Engineer: The target is a rhodanese domain-containing protein from Pseudoalteromonas xiamenensis, or possibly one domain of it: MDQIKFYESKLAFEMDAWDLHEAMKAGQDVVVLDVRQTPSFNKKHIDGAVSYPHKNITAENLADFNQNTLYVTYCDGLGCNAATNGALKMAKLGLNVKETHRWIELVE

The starting binder is a 70-residue helical minibinder: QENEKKLKELRERLKEIIKEAEKKASSRSQKARAKVLIPNHKIESKGVEKVEDFKKLEKQFIKSIKKILQ

Predicted structure:
């Protein structure tokens, strides 16, 4: 097991909510995907996020996504694997992707 | 039959809304978000058979697209 690689990967491919907020505010080429089901998005979501349930993340559906954009997935935090599964699918398609967590407590 | 006609009208209106949104998305950020939002709405609305369900999805889509384009 390679603990150093694990923590380096966490730092590289996760984005804390403050860094995400600053990136969006600066107008960087970042798209935040709420990978929860659409009803959850409609109740409350990160300001500026786009609803894209993780089940819809497929090679066919994402074929025209811009390769240079940073995509950031999130769901409801601890115990929610949808953001990780969504990010994995996007990474397998060659897209630049990170996860973010604990978002709901920061936007209230 | 009247449901079917109403759904056909709503789907045609949606095509026009999408066309206008794609035209108005000018910045790199707006284009990137539209390229995510629009196809997902097409996926979520595909096969919807009830007018009220389609209108509910459309209302949320319009809200989201306006936010992107502001």
């Amino acid at each position: 097991m390679d603990q150093i690689k694990f923590y380096e990967s966490k730092l590289a491919f996760e984005m804390d909510a403050w860094d995400l907020h600053e990136a969006m505010k600066a107008g960087q080429d970042v798209v935040v995907l709420d990978v929860r089901q659409t009803p959850s998005f409609n109740k409350k979501h990160i300001d500026g996020a786009v609803s894209y349930p993780h089940k819809n993340i497929t090679a066919e559906n994402l074929a025209d996504f811009n390769q240079n954009t940073l995509y950031v997935t999130y769901c409801d935090g601890l115990g929610c694997n949808a953001a990780t599964n969504g990010a994995l699918k996007m990474a397998k398609l060659g897209l630049n992707v990170k996860e973010t967590h604990r978002w709901i407590e920061l936007v209230e | 039959q009247e449901n079917e006609k109403k759904l056909k009208e709503l789907r045609e209106r949606l095509k026009e809304i999408i066309k206008e949104a794609e035209k108005k998305a000018s910045s790199r950020s707006q284009k990137a978000r539209a390229k995510v939002l629009i196809p997902n709405h097409k996926i979520e609305s595909k096969g919807v058979e009830k007018v009220e369900d389609f209108k509910k999805l459309e209302k949320q889509f319009i809200k989201s697209i306006k936010k992107i384009l502001q």

Where does it sit?

Analyst: Its second helix lies across target V31, V50 and Y52 and reaches N56 and N61, while its third runs past target N42 and D47. All structures and effects on binding here are a model's predictions, not measurements.

Engineer: Is a variant with the binder substitutions K35→R, S64→Q and K67→Q worse at binding than the start?

Analyst: Yes, it is predicted to be worse, and has no reliable placement. K35 and S64 only graze the target, whereas K67 forms a salt bridge with target D47. Neutral glutamine cannot supply that charge, a possible cause among the three changes.

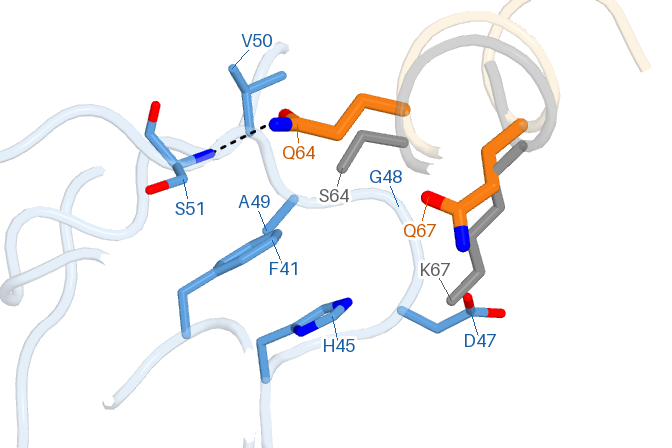
S64→Q and K67→Q near target F41, H45 and D47, with old side chains gray, new ones orange and target residues blue. These views use one predicted model apiece and draw its polar contacts as dashes; the discussion ignores those that don't recur across predictions.

Engineer: Is G47→K with I68→D worse at binding the target than the start?

Analyst: Yes, the model ranks it lower and cannot place it confidently. Binder G47 lies in a loop without steady target contact, and I68 only brushes target V50, so the contacts explain little.

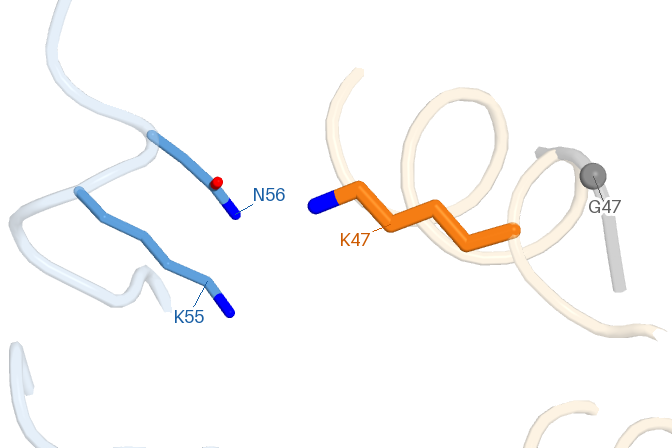
G47→K laid onto the earlier pose, near target K55 and N56.

Engineer: Does A32→Q with P39→N and I68→D bind more tightly or more loosely?

Analyst: Far more tightly, by prediction, so this becomes the working design. In helix 2, Q32 rests against target N66, where alanine hardly reached anything. P39 had no steady contact, but N39 leans on target Y52 and hydrogen-bonds to it and to the N61 backbone. Replacing proline may also steady the helix. D68 finds no lasting partner, and binder R33 and V36 lose touch with target V31 and L33, respectively. No single substitution can take the credit.

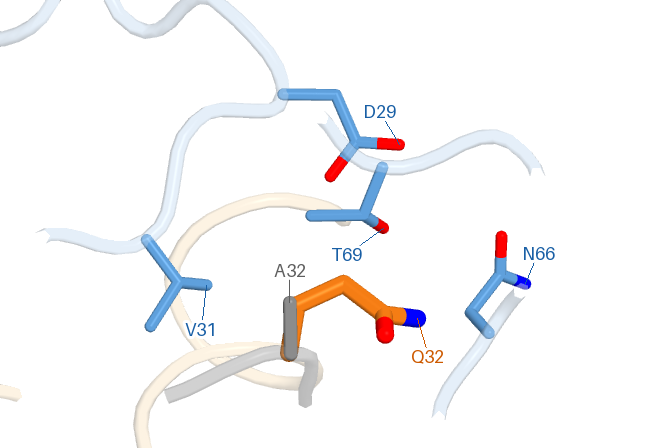
A32→Q among target D29, V31, N66 and T69.

Engineer: Will N39→S, E44→L and K67→R let the binder engage more strongly?

Analyst: No, far less strongly, the model says. S39 keeps asparagine's hydrogen bonds, but L44 cannot replace glutamate's bond to target N56, and R67 loses the salt bridge with target D47. Binder N40 also lets go of N56. These polar losses probably matter.

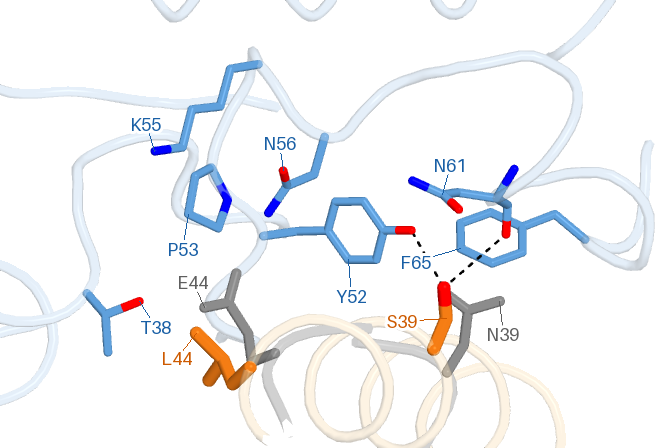
N39→S and E44→L near target T38, Y52, N56 and N61.

Engineer: Is the S29→E variant worse than the working design?

Analyst: Yes, predicted binding is weaker. Serine skims target G27 and Q28. Glutamate presses against G27, and binder Q32 gains a hydrogen bond to target D29, but binder V36 loses target V31. A larger side chain here may shift helix 2.

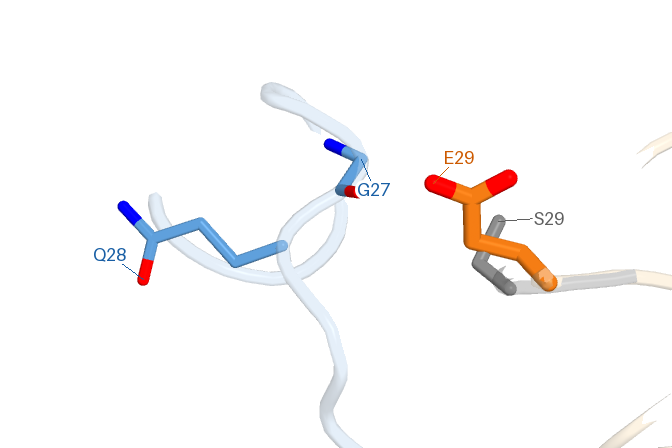
S29→E beside target G27 and Q28.

Engineer: Is N40→L with Q60→L worse at binding the target?

Analyst: Yes, far worse in the prediction, with no dependable pose. Binder N40 sits against target Y52 and hydrogen-bonds to the S51 backbone and N56, while Q60 touches target N42. Leucine resembles asparagine in size but cannot make those side-chain bonds.

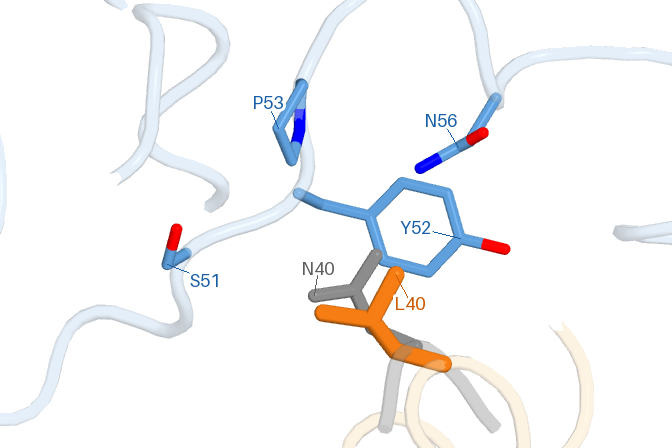
N40→L near target S51, Y52, P53 and N56.

Engineer: Does E20→Y bind more tightly or more loosely?

Analyst: More tightly, as modelled, and it joins the working design. Neither residue at this helix 1 position steadily touches the target. Binder D68, however, now nestles against target H45 and hydrogen-bonds to it and to the G48 backbone. The effect seems indirect, perhaps through how the binder's helices settle together.

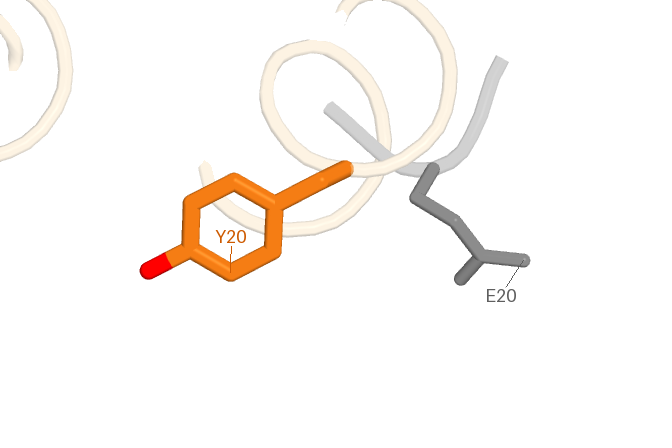
E20→Y, with no target residue close enough to draw.

Engineer: Will E44→H with Q60→E strengthen engagement?

Analyst: No, expected binding is much weaker, and the placement is uncertain. Binder E44 was hydrogen-bonded to target N56, and Q60 to target N42. Histidine changes the reach of the former, and glutamate removes the latter's hydrogen-bond donor. Either could be responsible.

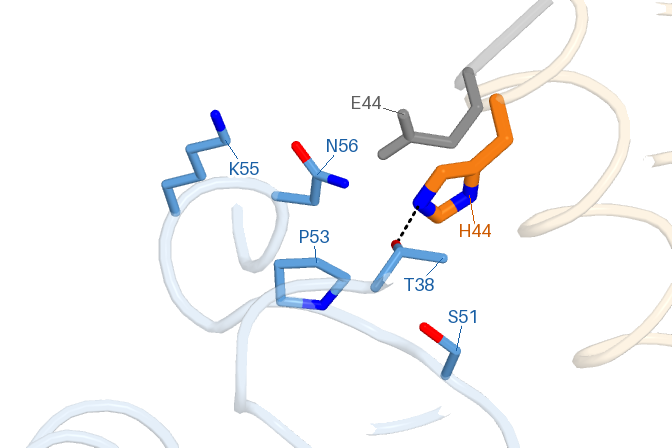
E44→H near target T38, K55 and N56.

Engineer: Is R33→I with L37→M worse than the working design?

Analyst: No, it is predicted to be better, and both are carried forward. I33 grazes target V30, V31, G48 and V50, as arginine did, and M37 lies against V50, as leucine did. The contacts don't explain the gain, though an uncharged residue at 33 may suit this valine-rich patch.

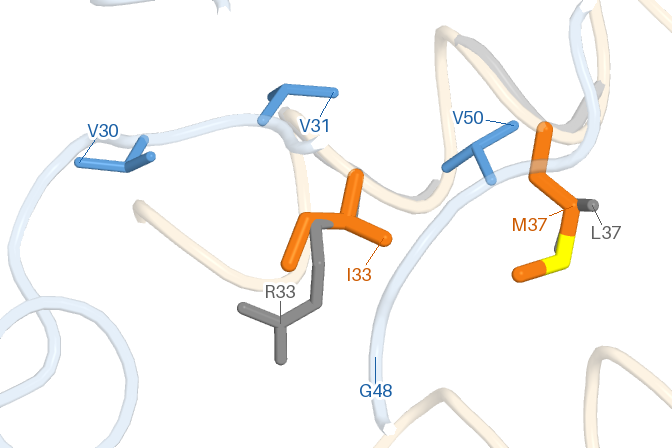
R33→I and L37→M near target V30, V31, G48 and V50.

Engineer: Are I33→L, I43→G and D68→Y together worse at binding the target?

Analyst: Yes, much worse by prediction, without a trustworthy pose. Leucine is a mild change, but glycine removes the side chain resting on target N56 and N61 and tends to loosen helices. Tyrosine replaces the compact aspartate bonded to target H45 and G48.

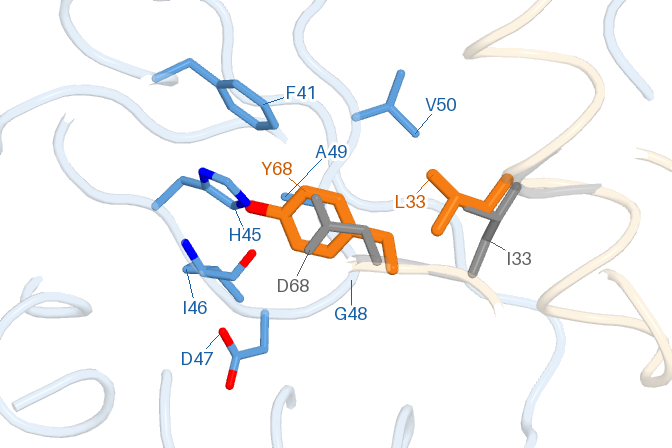
D68→Y and I33→L laid onto the earlier pose, near target H45, D47, G48 and V50.

Engineer: Does N40→Y with I43→R and E44→D bind more tightly or more loosely?

Analyst: Far more loosely, as computed. Y40 covers target S51, Y52 and P53 and hydrogen-bonds to T38, but gives up asparagine's bonds to S51 and N56. R43 keeps isoleucine's contacts and adds a bond to N56, while the shorter D44 loses that partner. The new contacts apparently cannot replace the old arrangement.

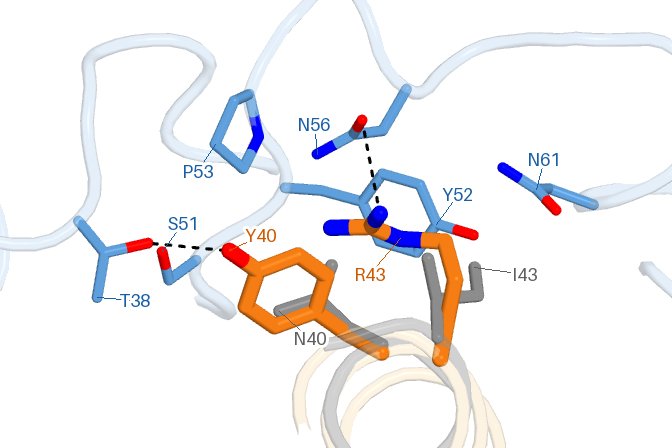
N40→Y and I43→R near target T38, S51, Y52 and N56.

Engineer: Will V36→E let the binder engage more strongly?

Analyst: No, it is predicted to engage far less strongly. Valine fits among target V31, V50, Y52 and F65. Glutamate loses Y52 and gains a hydrogen bond to target Y71, which probably cannot repay burying a charge in this greasy pocket.

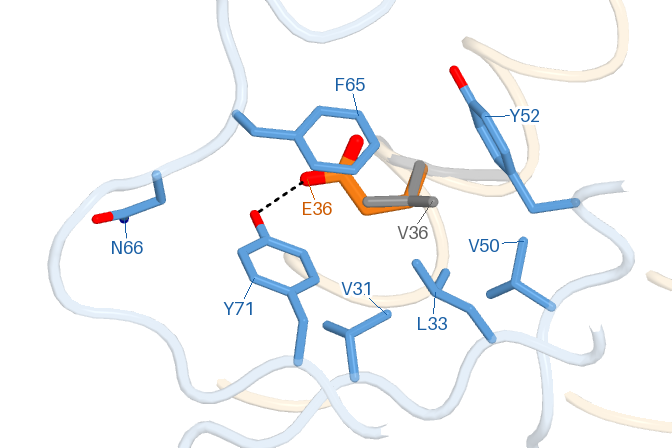
V36→E among target V31, V50, Y52, F65 and Y71.

Engineer: Is S64→Q alone worse than the working design?

Analyst: No, they are comparable in the model, so serine stays. Glutamine reaches target F41, which serine only brushed, without evident benefit. That hints that K35→R or K67→Q caused the earlier loss, although the surrounding design has since changed.

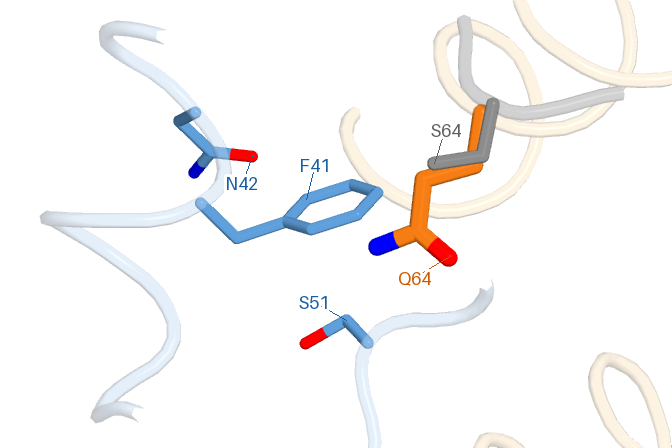
S64→Q near target F41, N42 and S51.

Engineer: Is I33→R with D68→I worse at binding the target?

Analyst: Yes, restoring these starting residues weakens predicted binding. R33 still only skims the target. I68 loses aspartate's bonds to target H45 and G48, and binder K67 slips off H45. A salt bridge from binder R28 to target D29 and a bond from binder Q32 to target T69 apparently do not compensate.

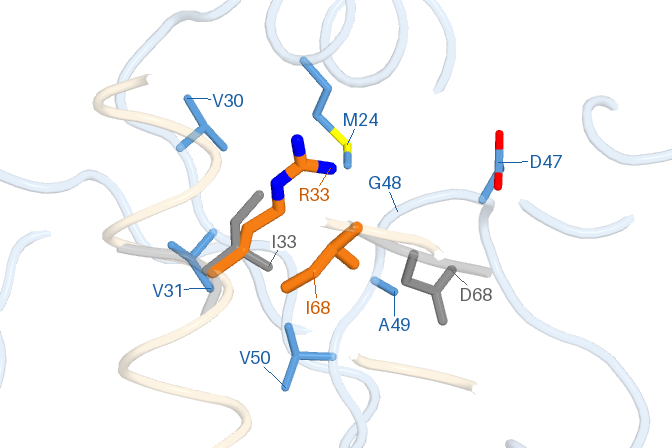
D68→I and I33→R near target V30, V31, D47, G48 and V50.

Engineer: Does S29→Y bind more tightly or more loosely?

Analyst: Much more loosely, the prediction says. Serine by now hydrogen-bonds to the target G27 backbone. Tyrosine bonds to the V30 backbone instead, and binder M37 loses target V50, although binder Q32 and Q60 gain hydrogen bonds. As with glutamate, bulk here seems to disturb packing farther along the helix.

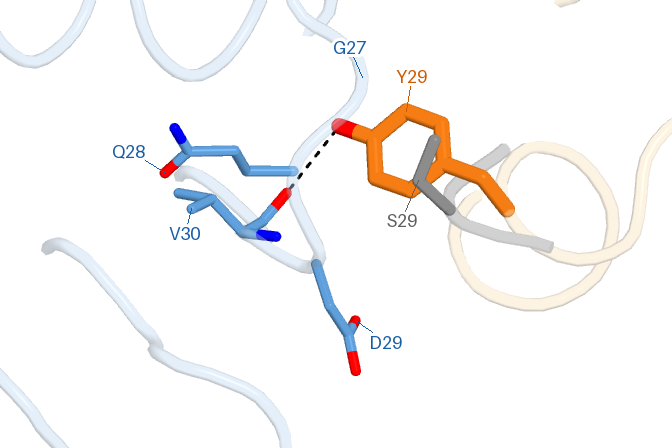
S29→Y beside target G27, Q28, D29 and V30.

Engineer: Will I43→V with E44→K strengthen engagement?

Analyst: No, modelled binding is far weaker, with no convincing pose. Valine trims the side chain lying on target N56 and N61. Lysine replaces the glutamate bonded to N56 and reverses its charge near target K55, which may be repulsive.

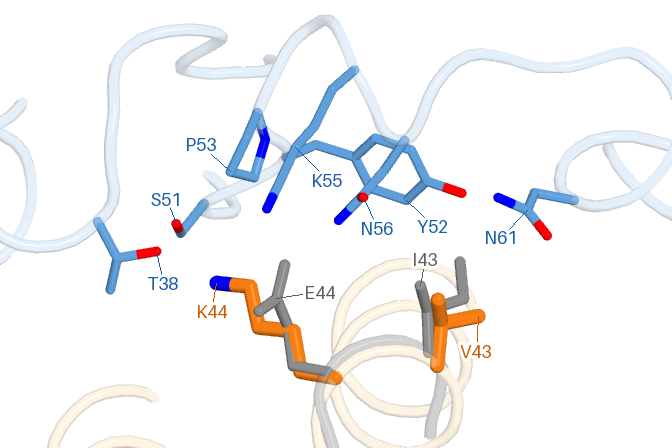
I43→V and E44→K laid onto the earlier pose, near target K55, N56 and N61.

Engineer: Is N40→S worse than the working design?

Analyst: Yes, far worse as predicted, and its position is unresolved. Serine is polar but probably too short to bridge target S51 and N56. This lone substitution suggests that asparagine's geometry matters, consistent with the leucine and tyrosine variants.

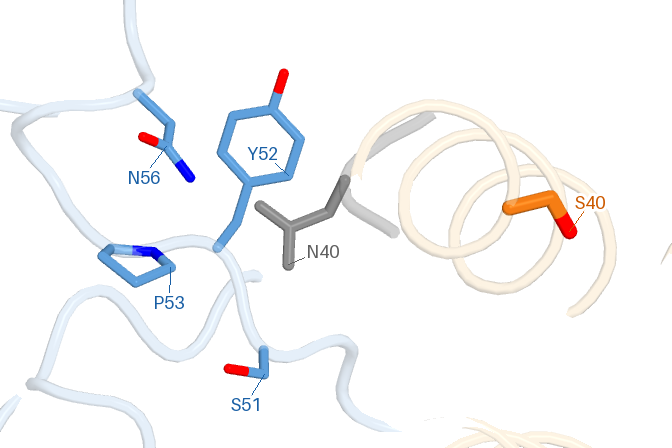
N40→S laid onto the earlier pose, near target S51, Y52 and N56.

Engineer: Which design is best overall?

Analyst: The one carrying E20→Y, A32→Q, R33→I, L37→M, P39→N and I68→D. It is predicted to bind far better than the start, with a confidently modelled interface: QENEKKLKELRERLKEIIKYAEKKASSRSQKQIAKVMINNHKIESKGVEKVEDFKKLEKQFIKSIKKDLQ

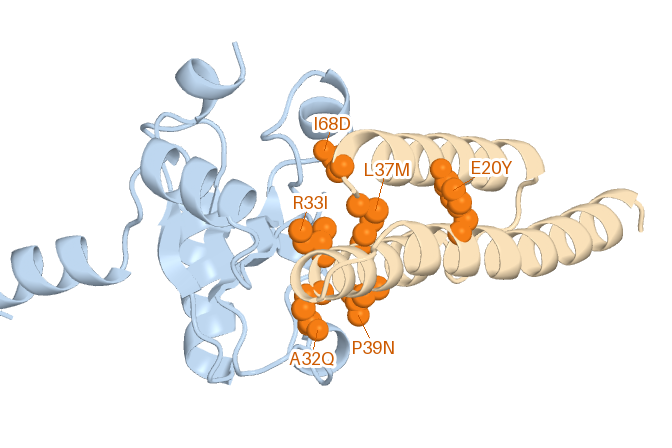
The whole final complex, target pale blue and binder pale orange, with side chains that differ from the start as orange spheres.

Engineer: What does this target want from a binder?

Analyst: The predictions favor a helix with nonpolar V36 in the target's V31, V50, Y52 and F65 pocket, N40 bridging target S51 and N56, and a small serine at 29. Single substitutions support those choices, and also Y20 away from the interface.

Evidence from combined substitutions favors nonpolar I33 and M37 near target V50, Q32 against N66, a hydrogen-bonding residue at 39 beside Y52, and I43 and E44 around N56. On helix 3, it favors K67 paired with target D47, and D68 bonded to H45 and G48 despite D47's nearby like charge.

Avoid charge at 36, bulk at 29, and trading away the hydrogen bonds of 40 and 44, even for added contacts.